Researcher: The target is pyrimidine/purine nucleoside phosphorylase from Pseudomonadota: MSTQFDHASINKKANVYFDGKCISYNITFPDQTRKTVGVIMPGTLNFGTDVPEVMEIVDGKCRVRIGSDGEWKNCSGGQQFKVPAKSSFEIEVQETVHYVCHFNNQ

The starting nanobody, numbered sequentially along its chain, is: EVQLVESGGGVVQPGGSLRLSCAASGFTFSDYPMYWYRQAAGIERELIASIFNHGGAYYVDSVKGRFTISRDNSENTMYLQMNSLRAEDTGLYYCAKPELPSLHIDPGYKLLAYWGQGTLVTVSS

Computed backbone of the complex, before any changes:
């Protein structure tokens, strides 16, 4: 996957979660598709999904668990994981994670 | 404990306006998207509007252009400004939040874990 986006609009106000442990920016492309680009600091966080998501790990080291009872799987830079709609994931970050969240929406 | 308390409902004539409030406590309000639902008699609750934690909004077609959702994170309060009210807007209006925050930015269906008690809106001549 490319290491950069070109010709994107970026909302200047970040999304801040969990007292700054996760920070992201909203990205809009010329074709009006949207993604978020963010950083997750070391720690364990839990996120919900209403639509299917693909979490692309650009850099860092973590392990992830889909839902509340799945098995933990290691994930590091250059890898990705998928989360189904109407679900959740836990992410345990060992080394600061840089990510792109890809999603389809209606 | 999580509490969501709606207010601002009342009786109004068609074409009128109301502003609903949802006061939130017991969680970090700014971490979560928030939702307005309504329930007419004998019908399941329906989503009418949602707002992301930084202010992005979504509306169902039936209220788009007439209703405006907003939030004040410093006051832990969400609002719904309802203009050009119609008889079909009559119902009990609830605010709701999901169990978990989300990394995607577009509102849509959520697994909503917490609900307020509702505030009644009656549109009648």
């Amino acid at each position: 996957m490319s290491t950069q986006f070109d010709h994107a609009s970026i909302n200047k106000k970040a999304n801040v979660y969990f007292d700054g442990k996760c920070i992201s920016y909203n990205i809009t492309f010329p074709d009006q598709t949207r993604k978020t680009v963010g950083v997750i600091m070391p720690g364990t966080l839990n996120f919900g999904t209403d639509v299917p998501e693909v979490m692309e790990i650009v850099d860092g080291k973590c392990r992830v668990r889909i839902g509340s009872d799945g098995e933990w799987k290691n994930c590091s830079g250059g890898q990705q994981f998928k989360v189904p709609a109407k679900s959740s994931f836990e992410i345990e970050v060992q080394e600061t994670v840089h990510y792109v969240c890809h999603f389809n929406n209606q | 404990e999580v509490q969501l308390v709606e207010s601002g409902g009342g009786v109004v004539q068609p074409g009128g306006s109301l502003r609903l409030s949802c006061a939130a406590s017991g969680f970090t309000f700014s971490d979560y998207p928030m939702y307005w639902y309504r329930q007419a008699a004998g019908i399941e609750r329906e989503l009418i509007a949602s707002i992301f934690n930084h202010g992005g909004a979504y509306y169902v077609d039936s209220v788009k252009g007439r209703f405006t959702i907003s939030r004040d994170n410093s006051e832990n309060t969400m609002y719904l400004q309802m203009n050009s009210l119609r008889a079909e807007d009559t119902g009990l209006y609830y605010c709701a939040k999901p169990e978990l925050p989300s990394l995607h930015i577009d509102p849509g269906y959520k697994l909503l874990a917490y609900w307020g008690q509702g505030t009644l809106v009656t549109v009648s001549s």

Modeller: All structures and binding effects here are model predictions, not experimental findings.

Researcher: What does D31L, in the binder's CDR1, do?

Modeller: It is predicted to destabilize the complex severely. Asp31 lies against target Tyr17 and hydrogen-bonds to the backbone of target Phe18. A leucine side chain cannot make that bond, which may be the cause, but the variant yields no reliable pose to check. The starting design remains the parent for the next step.

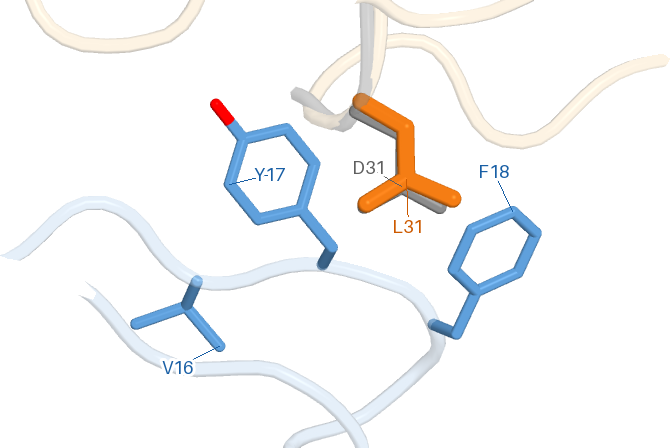
D31L beside target Val16, Tyr17 and Phe18, with the old side chain gray, the new one orange and target residues blue. In every panel, a dashed line is a polar contact in that particular model; the text follows the consensus of the predictions, so the two can differ.

Researcher: And S102G/K110V, in CDR3?

Modeller: The pair underperforms badly in silico and is dropped. Ser102 hydrogen-bonds with target Tyr17 and Gly48, while Lys110 forms a salt bridge with target Asp50. Glycine may loosen the loop and valine removes the charge, but the variant cannot be placed with confidence, and the swaps cannot be judged separately.

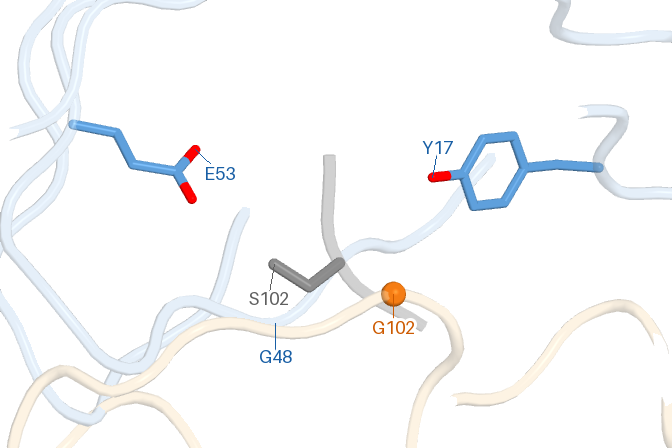
S102G laid onto the parent's pose, near target Tyr17, Gly48 and Glu53.

Researcher: How does H54N/L111N fare?

Modeller: It is predicted to boost binding greatly and becomes the parent. In CDR2, His54 touches and hydrogen-bonds to target Asn15; Asn54 still engages it and adds a bond to the backbone of target Lys13. In CDR3, Leu111 rests on target Lys86, whereas Asn111 only grazes target Asp50. A compact amide may suit the polar patch facing CDR2, though either swap could drive the gain.

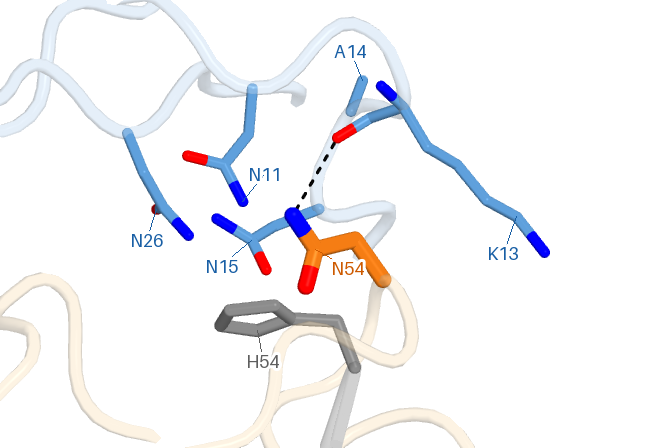
H54N among target Lys13, Ala14 and Asn15.

Researcher: What about L103N/Y109F, both in CDR3?

Modeller: This step is predicted to diminish binding, so the parent stays. Leu103 sits in a pocket of target Tyr17, Phe47, Met55, Tyr99 and Cys101. Asn103 hydrogen-bonds to target Thr36 and Tyr99 but loses Tyr17 and Met55, probably a poor trade in such nonpolar surroundings. Binder position 109, now lacking its hydroxyl, shifts from target Asp50 to Lys86, which could also matter.

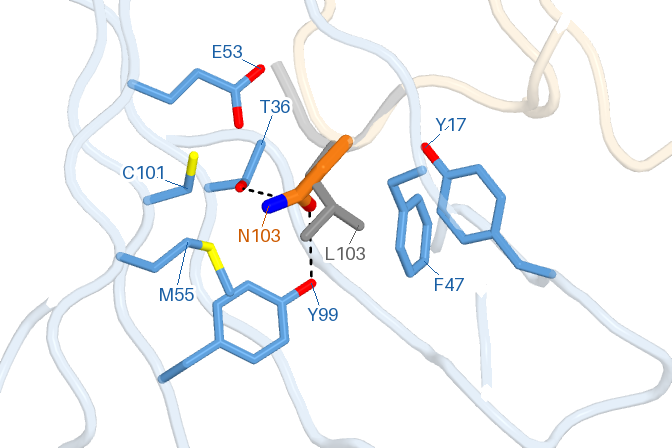
L103N with target Thr36, Phe47, Met55 and Tyr99.

Researcher: What happens with H104N alone?

Modeller: It outperforms the parent in silico and is carried forward. His104, in CDR3, contacts target Thr49, Asp50, Glu53 and Phe103, with a hydrogen bond to Glu53. Asn104 keeps only target Phe103, so its own contacts do not explain the gain. Binder Asn111, however, settles against target Asp50 and bonds to the backbone of target Thr49, suggesting that the smaller residue lets the loop seat better.

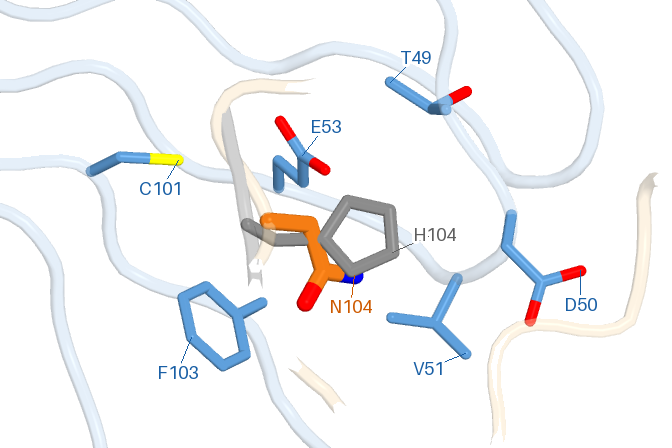
H104N near target Thr49, Asp50, Glu53 and Phe103.

Researcher: And F52R/I105Q, spanning CDR2 and CDR3?

Modeller: Together they are predicted to stabilize the complex, and both join the parent. Phe52 merely brushes target Asn15, while Arg52 reaches target Asn26, albeit near the like charge of target Arg34. Ile105 leans on target Asn26, Arg34, Thr36 and Phe103; Gln105 instead hydrogen-bonds to target Asn15 and Tyr17. Binder Asn53 and Asn54 also gain hydrogen bonds while losing some other contacts, and Asp106 gains a salt bridge to target Arg34. Polar side chains seem to suit this face, though neither swap is isolated.

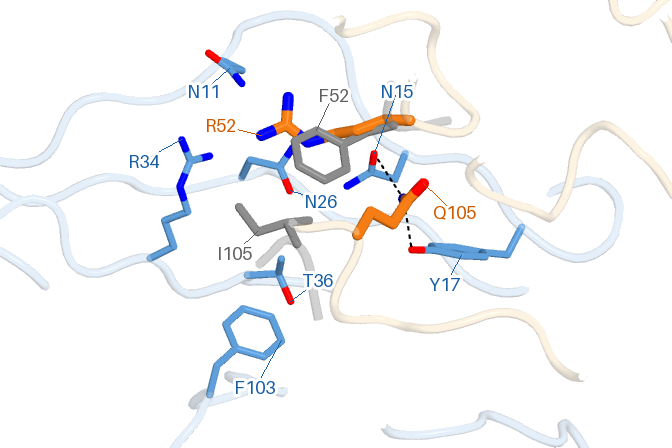
I105Q and F52R with target Asn15, Tyr17, Asn26 and Arg34.

Researcher: What comes of L100H/L103V?

Modeller: It is predicted to diminish binding sharply and is discarded. Leu100, in CDR3, lies along target Asn46, Phe47 and Gly48, and histidine loses the first of these. Val103 no longer reaches target Tyr17 or Met55. Being a carbon shorter than leucine, valine may underfill the pocket, although His100 could share the blame.

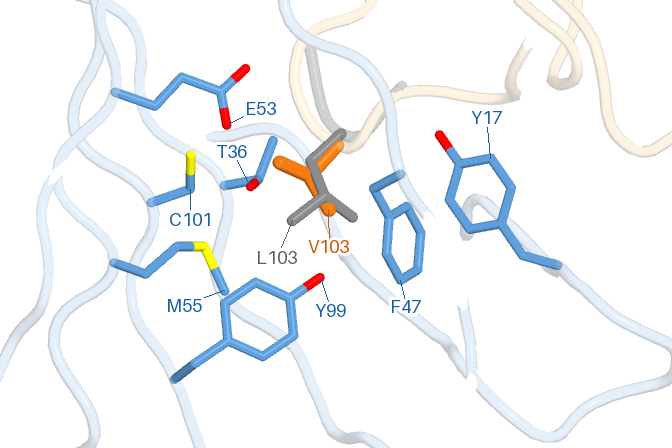
L103V amid target Tyr17, Phe47, Met55 and Tyr99.

Researcher: How about N53M/L103M?

Modeller: It performs about level with the parent in silico and is not adopted. In CDR2, Met53 trades asparagine's hydrogen bond to the backbone of target Val16 for contact along target Asn15 to Tyr17. Met103 loses target Tyr17 but adds target Phe89 and Phe103. The pocket appears to accept a flexible nonpolar chain, unless the two swaps offset each other.

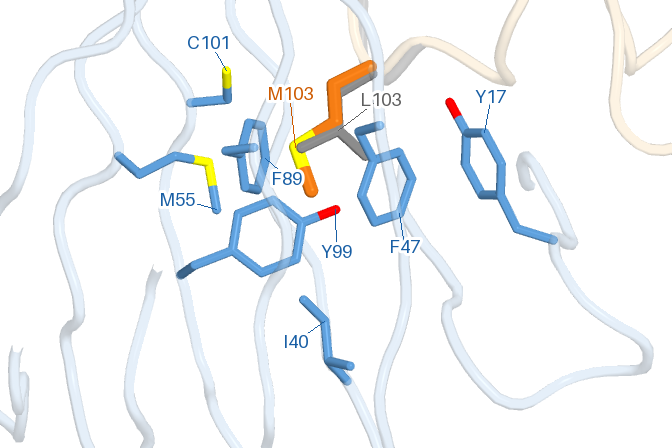
L103M with target Phe47, Met55, Phe89 and Tyr99.

Researcher: And L103I/G108R?

Modeller: That variant underperforms in silico, leaving the parent in place. Ile103 keeps most pocket contacts, exchanging target Tyr17 for Phe89. Gly108 hardly meets target Asp50, whereas Arg108 bonds to the backbone of target Gln106 but brings positive charge near target Arg34. Binder Ser102 and Gln105 each lose a hydrogen bond. Repulsion or isoleucine's different branching could be disturbing CDR3.

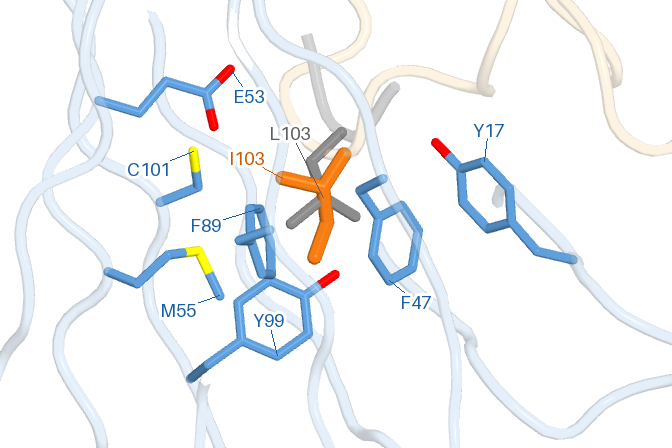
L103I surrounded by target Tyr17, Phe47, Met55 and Phe89.

Researcher: What does D31Y/G108L give?

Modeller: It is predicted to destabilize the complex and is set aside. Tyr31 touches target Phe18 and hydrogen-bonds to target Asp19, but gives up aspartate's contact with target Tyr17 and its bond to the Phe18 backbone. Leu108, like glycine, only skims target Asp50. The lost backbone bond is a plausible cause, though binder Asn54 also slips off target Ala14 and Asn15.

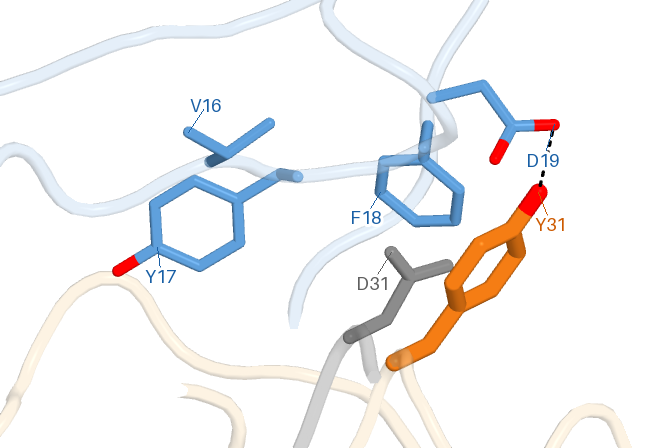
D31Y beside target Tyr17, Phe18 and Asp19.

Researcher: What of R52K/N54E, in CDR2?

Modeller: These swaps are predicted to diminish binding, so neither is kept. Lys52 retains the charge but scarcely reaches target Asn26. Asn54 fits against target Lys13, Ala14 and Asn15, its side chain bonding to Asn15 and the Lys13 backbone. Glu54 holds on to Lys13 alone. Glutamate is longer and lacks the amide's hydrogen-bond donor, which may outweigh any attraction to that lysine.

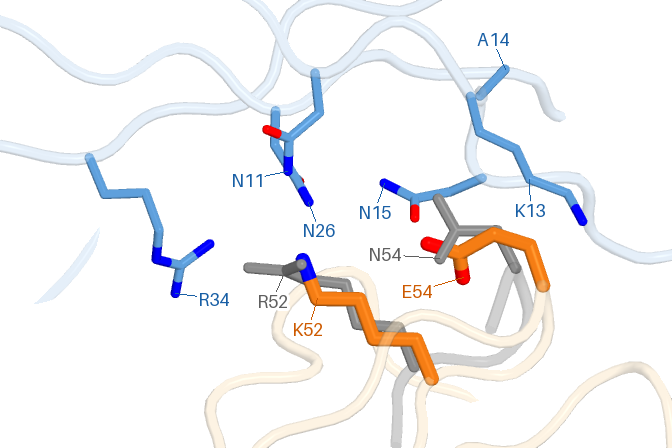
N54E and R52K near target Lys13, Ala14, Asn15 and Asn26.

Researcher: And Y109R/N111D, in CDR3?

Modeller: In silico it underperforms by a wide margin, and the parent stands. Tyr109 and Asn111 both hydrogen-bond to the backbone of target Thr49. Their replacements still touch target Asp50, but both bonds vanish, and Asp111 puts a negative charge beside that acid. Lost bonds and repulsion probably combine.

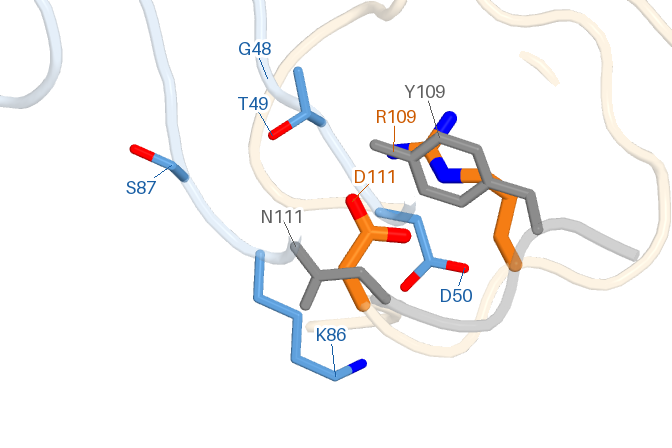
N111D and Y109R with target Thr49, Asp50 and Lys86.

Researcher: How does L100Y/P101A compare?

Modeller: It is predicted to destabilize the complex strongly and is rejected. Tyr100 keeps leucine's partners and adds target Ser88. Ala101 preserves proline's contacts with target Tyr17 and Phe18 and its backbone bond to target Gly48, but loses target Phe47. These modest changes hardly explain so large a drop; losing proline's rigidity or accommodating tyrosine's bulk might.

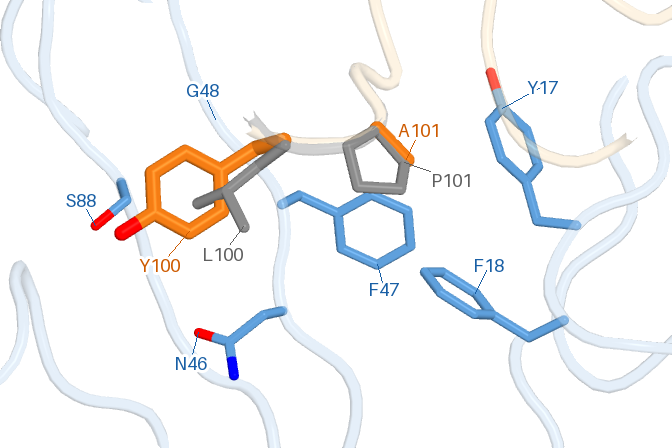
P101A and L100Y alongside target Tyr17, Phe18, Phe47 and Ser88.

Researcher: What is the effect of R52L/Y109D?

Modeller: The step is predicted to diminish binding steeply, so the parent is unchanged. Leu52 has only glancing contact with target Asn15 and Asn26. Asp109 finds no steady partner, where tyrosine lies against target Thr49 and Asp50. A short acid probably cannot span the gap and may be repelled by Asp50, though the CDR2 swap may contribute too.

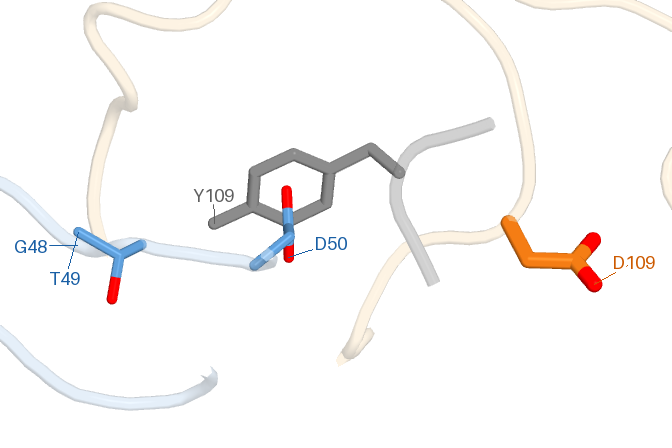
Y109D near target Gly48, Thr49 and Asp50.

Researcher: And Y109K/K110A?

Modeller: It underperforms the parent in silico and is not retained. Lys109 moves to target Val51 and Lys86, abandoning tyrosine's bond to target Thr49. Ala110 loses the hydrogen bond that the Lys110 backbone makes to target Asp50. As binder Ser102 also loses its bond to target Gly48, the loop may be sitting differently.

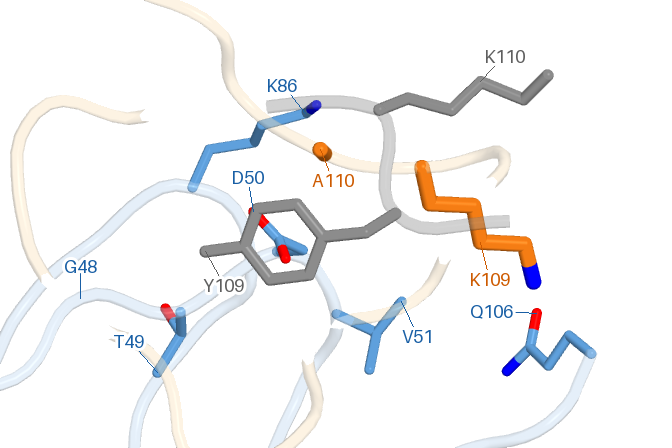
Y109K and K110A with target Thr49, Asp50, Val51 and Lys86.

Researcher: What about P101A/N104Q?

Modeller: It is predicted to destabilize the complex greatly and is dropped. Gln104 keeps target Phe103 and adds hydrogen bonds to target Glu53 and the backbones of target Asp50 and Val51, while Ala101 again loses target Phe47. Both steps containing P101A fare very poorly, which points to the proline without isolating it. Glutamine, like histidine, may also be too large at binder position 104.

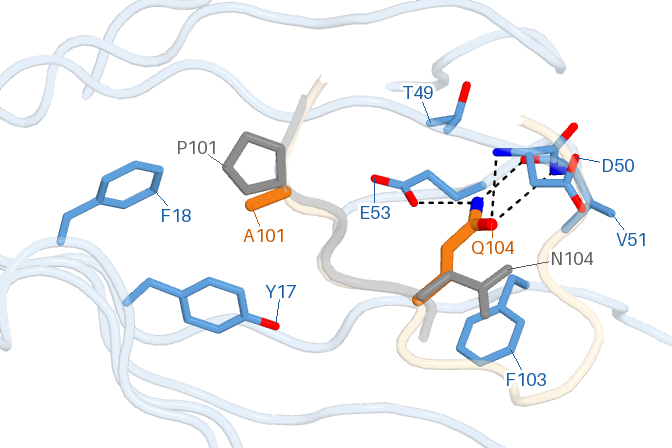
N104Q and P101A among target Tyr17, Phe18, Asp50, Glu53 and Phe103.

Researcher: Which design ranks highest overall?

Modeller: The one carrying F52R/H54N/H104N/I105Q/L111N, which far outperforms the start in silico and has a confidently predicted interface: EVQLVESGGGVVQPGGSLRLSCAASGFTFSDYPMYWYRQAAGIERELIASIRNNGGAYYVDSVKGRFTISRDNSENTMYLQMNSLRAEDTGLYYCAKPELPSLNQDPGYKNLAYWGQGTLVTVSS

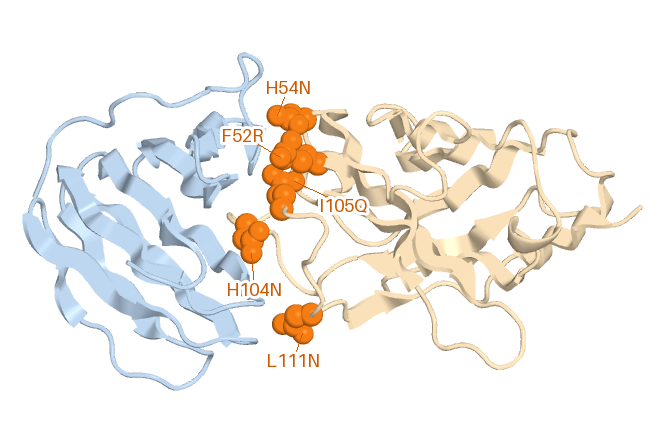
The whole final complex, with the target pale blue, the binder pale orange and side chains that differ from the start as orange spheres.

Researcher: So what does this target want from a binder?

Modeller: The predictions favor a nonpolar CDR3 core: Leu100 along target Asn46 to Gly48, Pro101 against target Tyr17, Phe18 and Phe47, and leucine, or perhaps methionine, at 103 in the pocket around target Met55 and Tyr99. Beside it they prefer a small asparagine at 104, the only gain traced to a single swap.

Around that core, they favor hydrogen bonds to the target's backbone: binder Asp31 to Phe18, Asn54 to Lys13, and Tyr109 and Asn111 to Thr49. Binder Arg52, Gln105 and Asp106 supply polar partners for target Asn26, Asn15 and Arg34, respectively.

Judging mostly from paired swaps, they disfavor a polar or beta-branched residue at binder position 103, replacing Pro101 or Tyr109, bulky hydrophobic residues at 31, and acids at 54 or near target Asp50. Extra contacts alone do not ensure better predicted binding.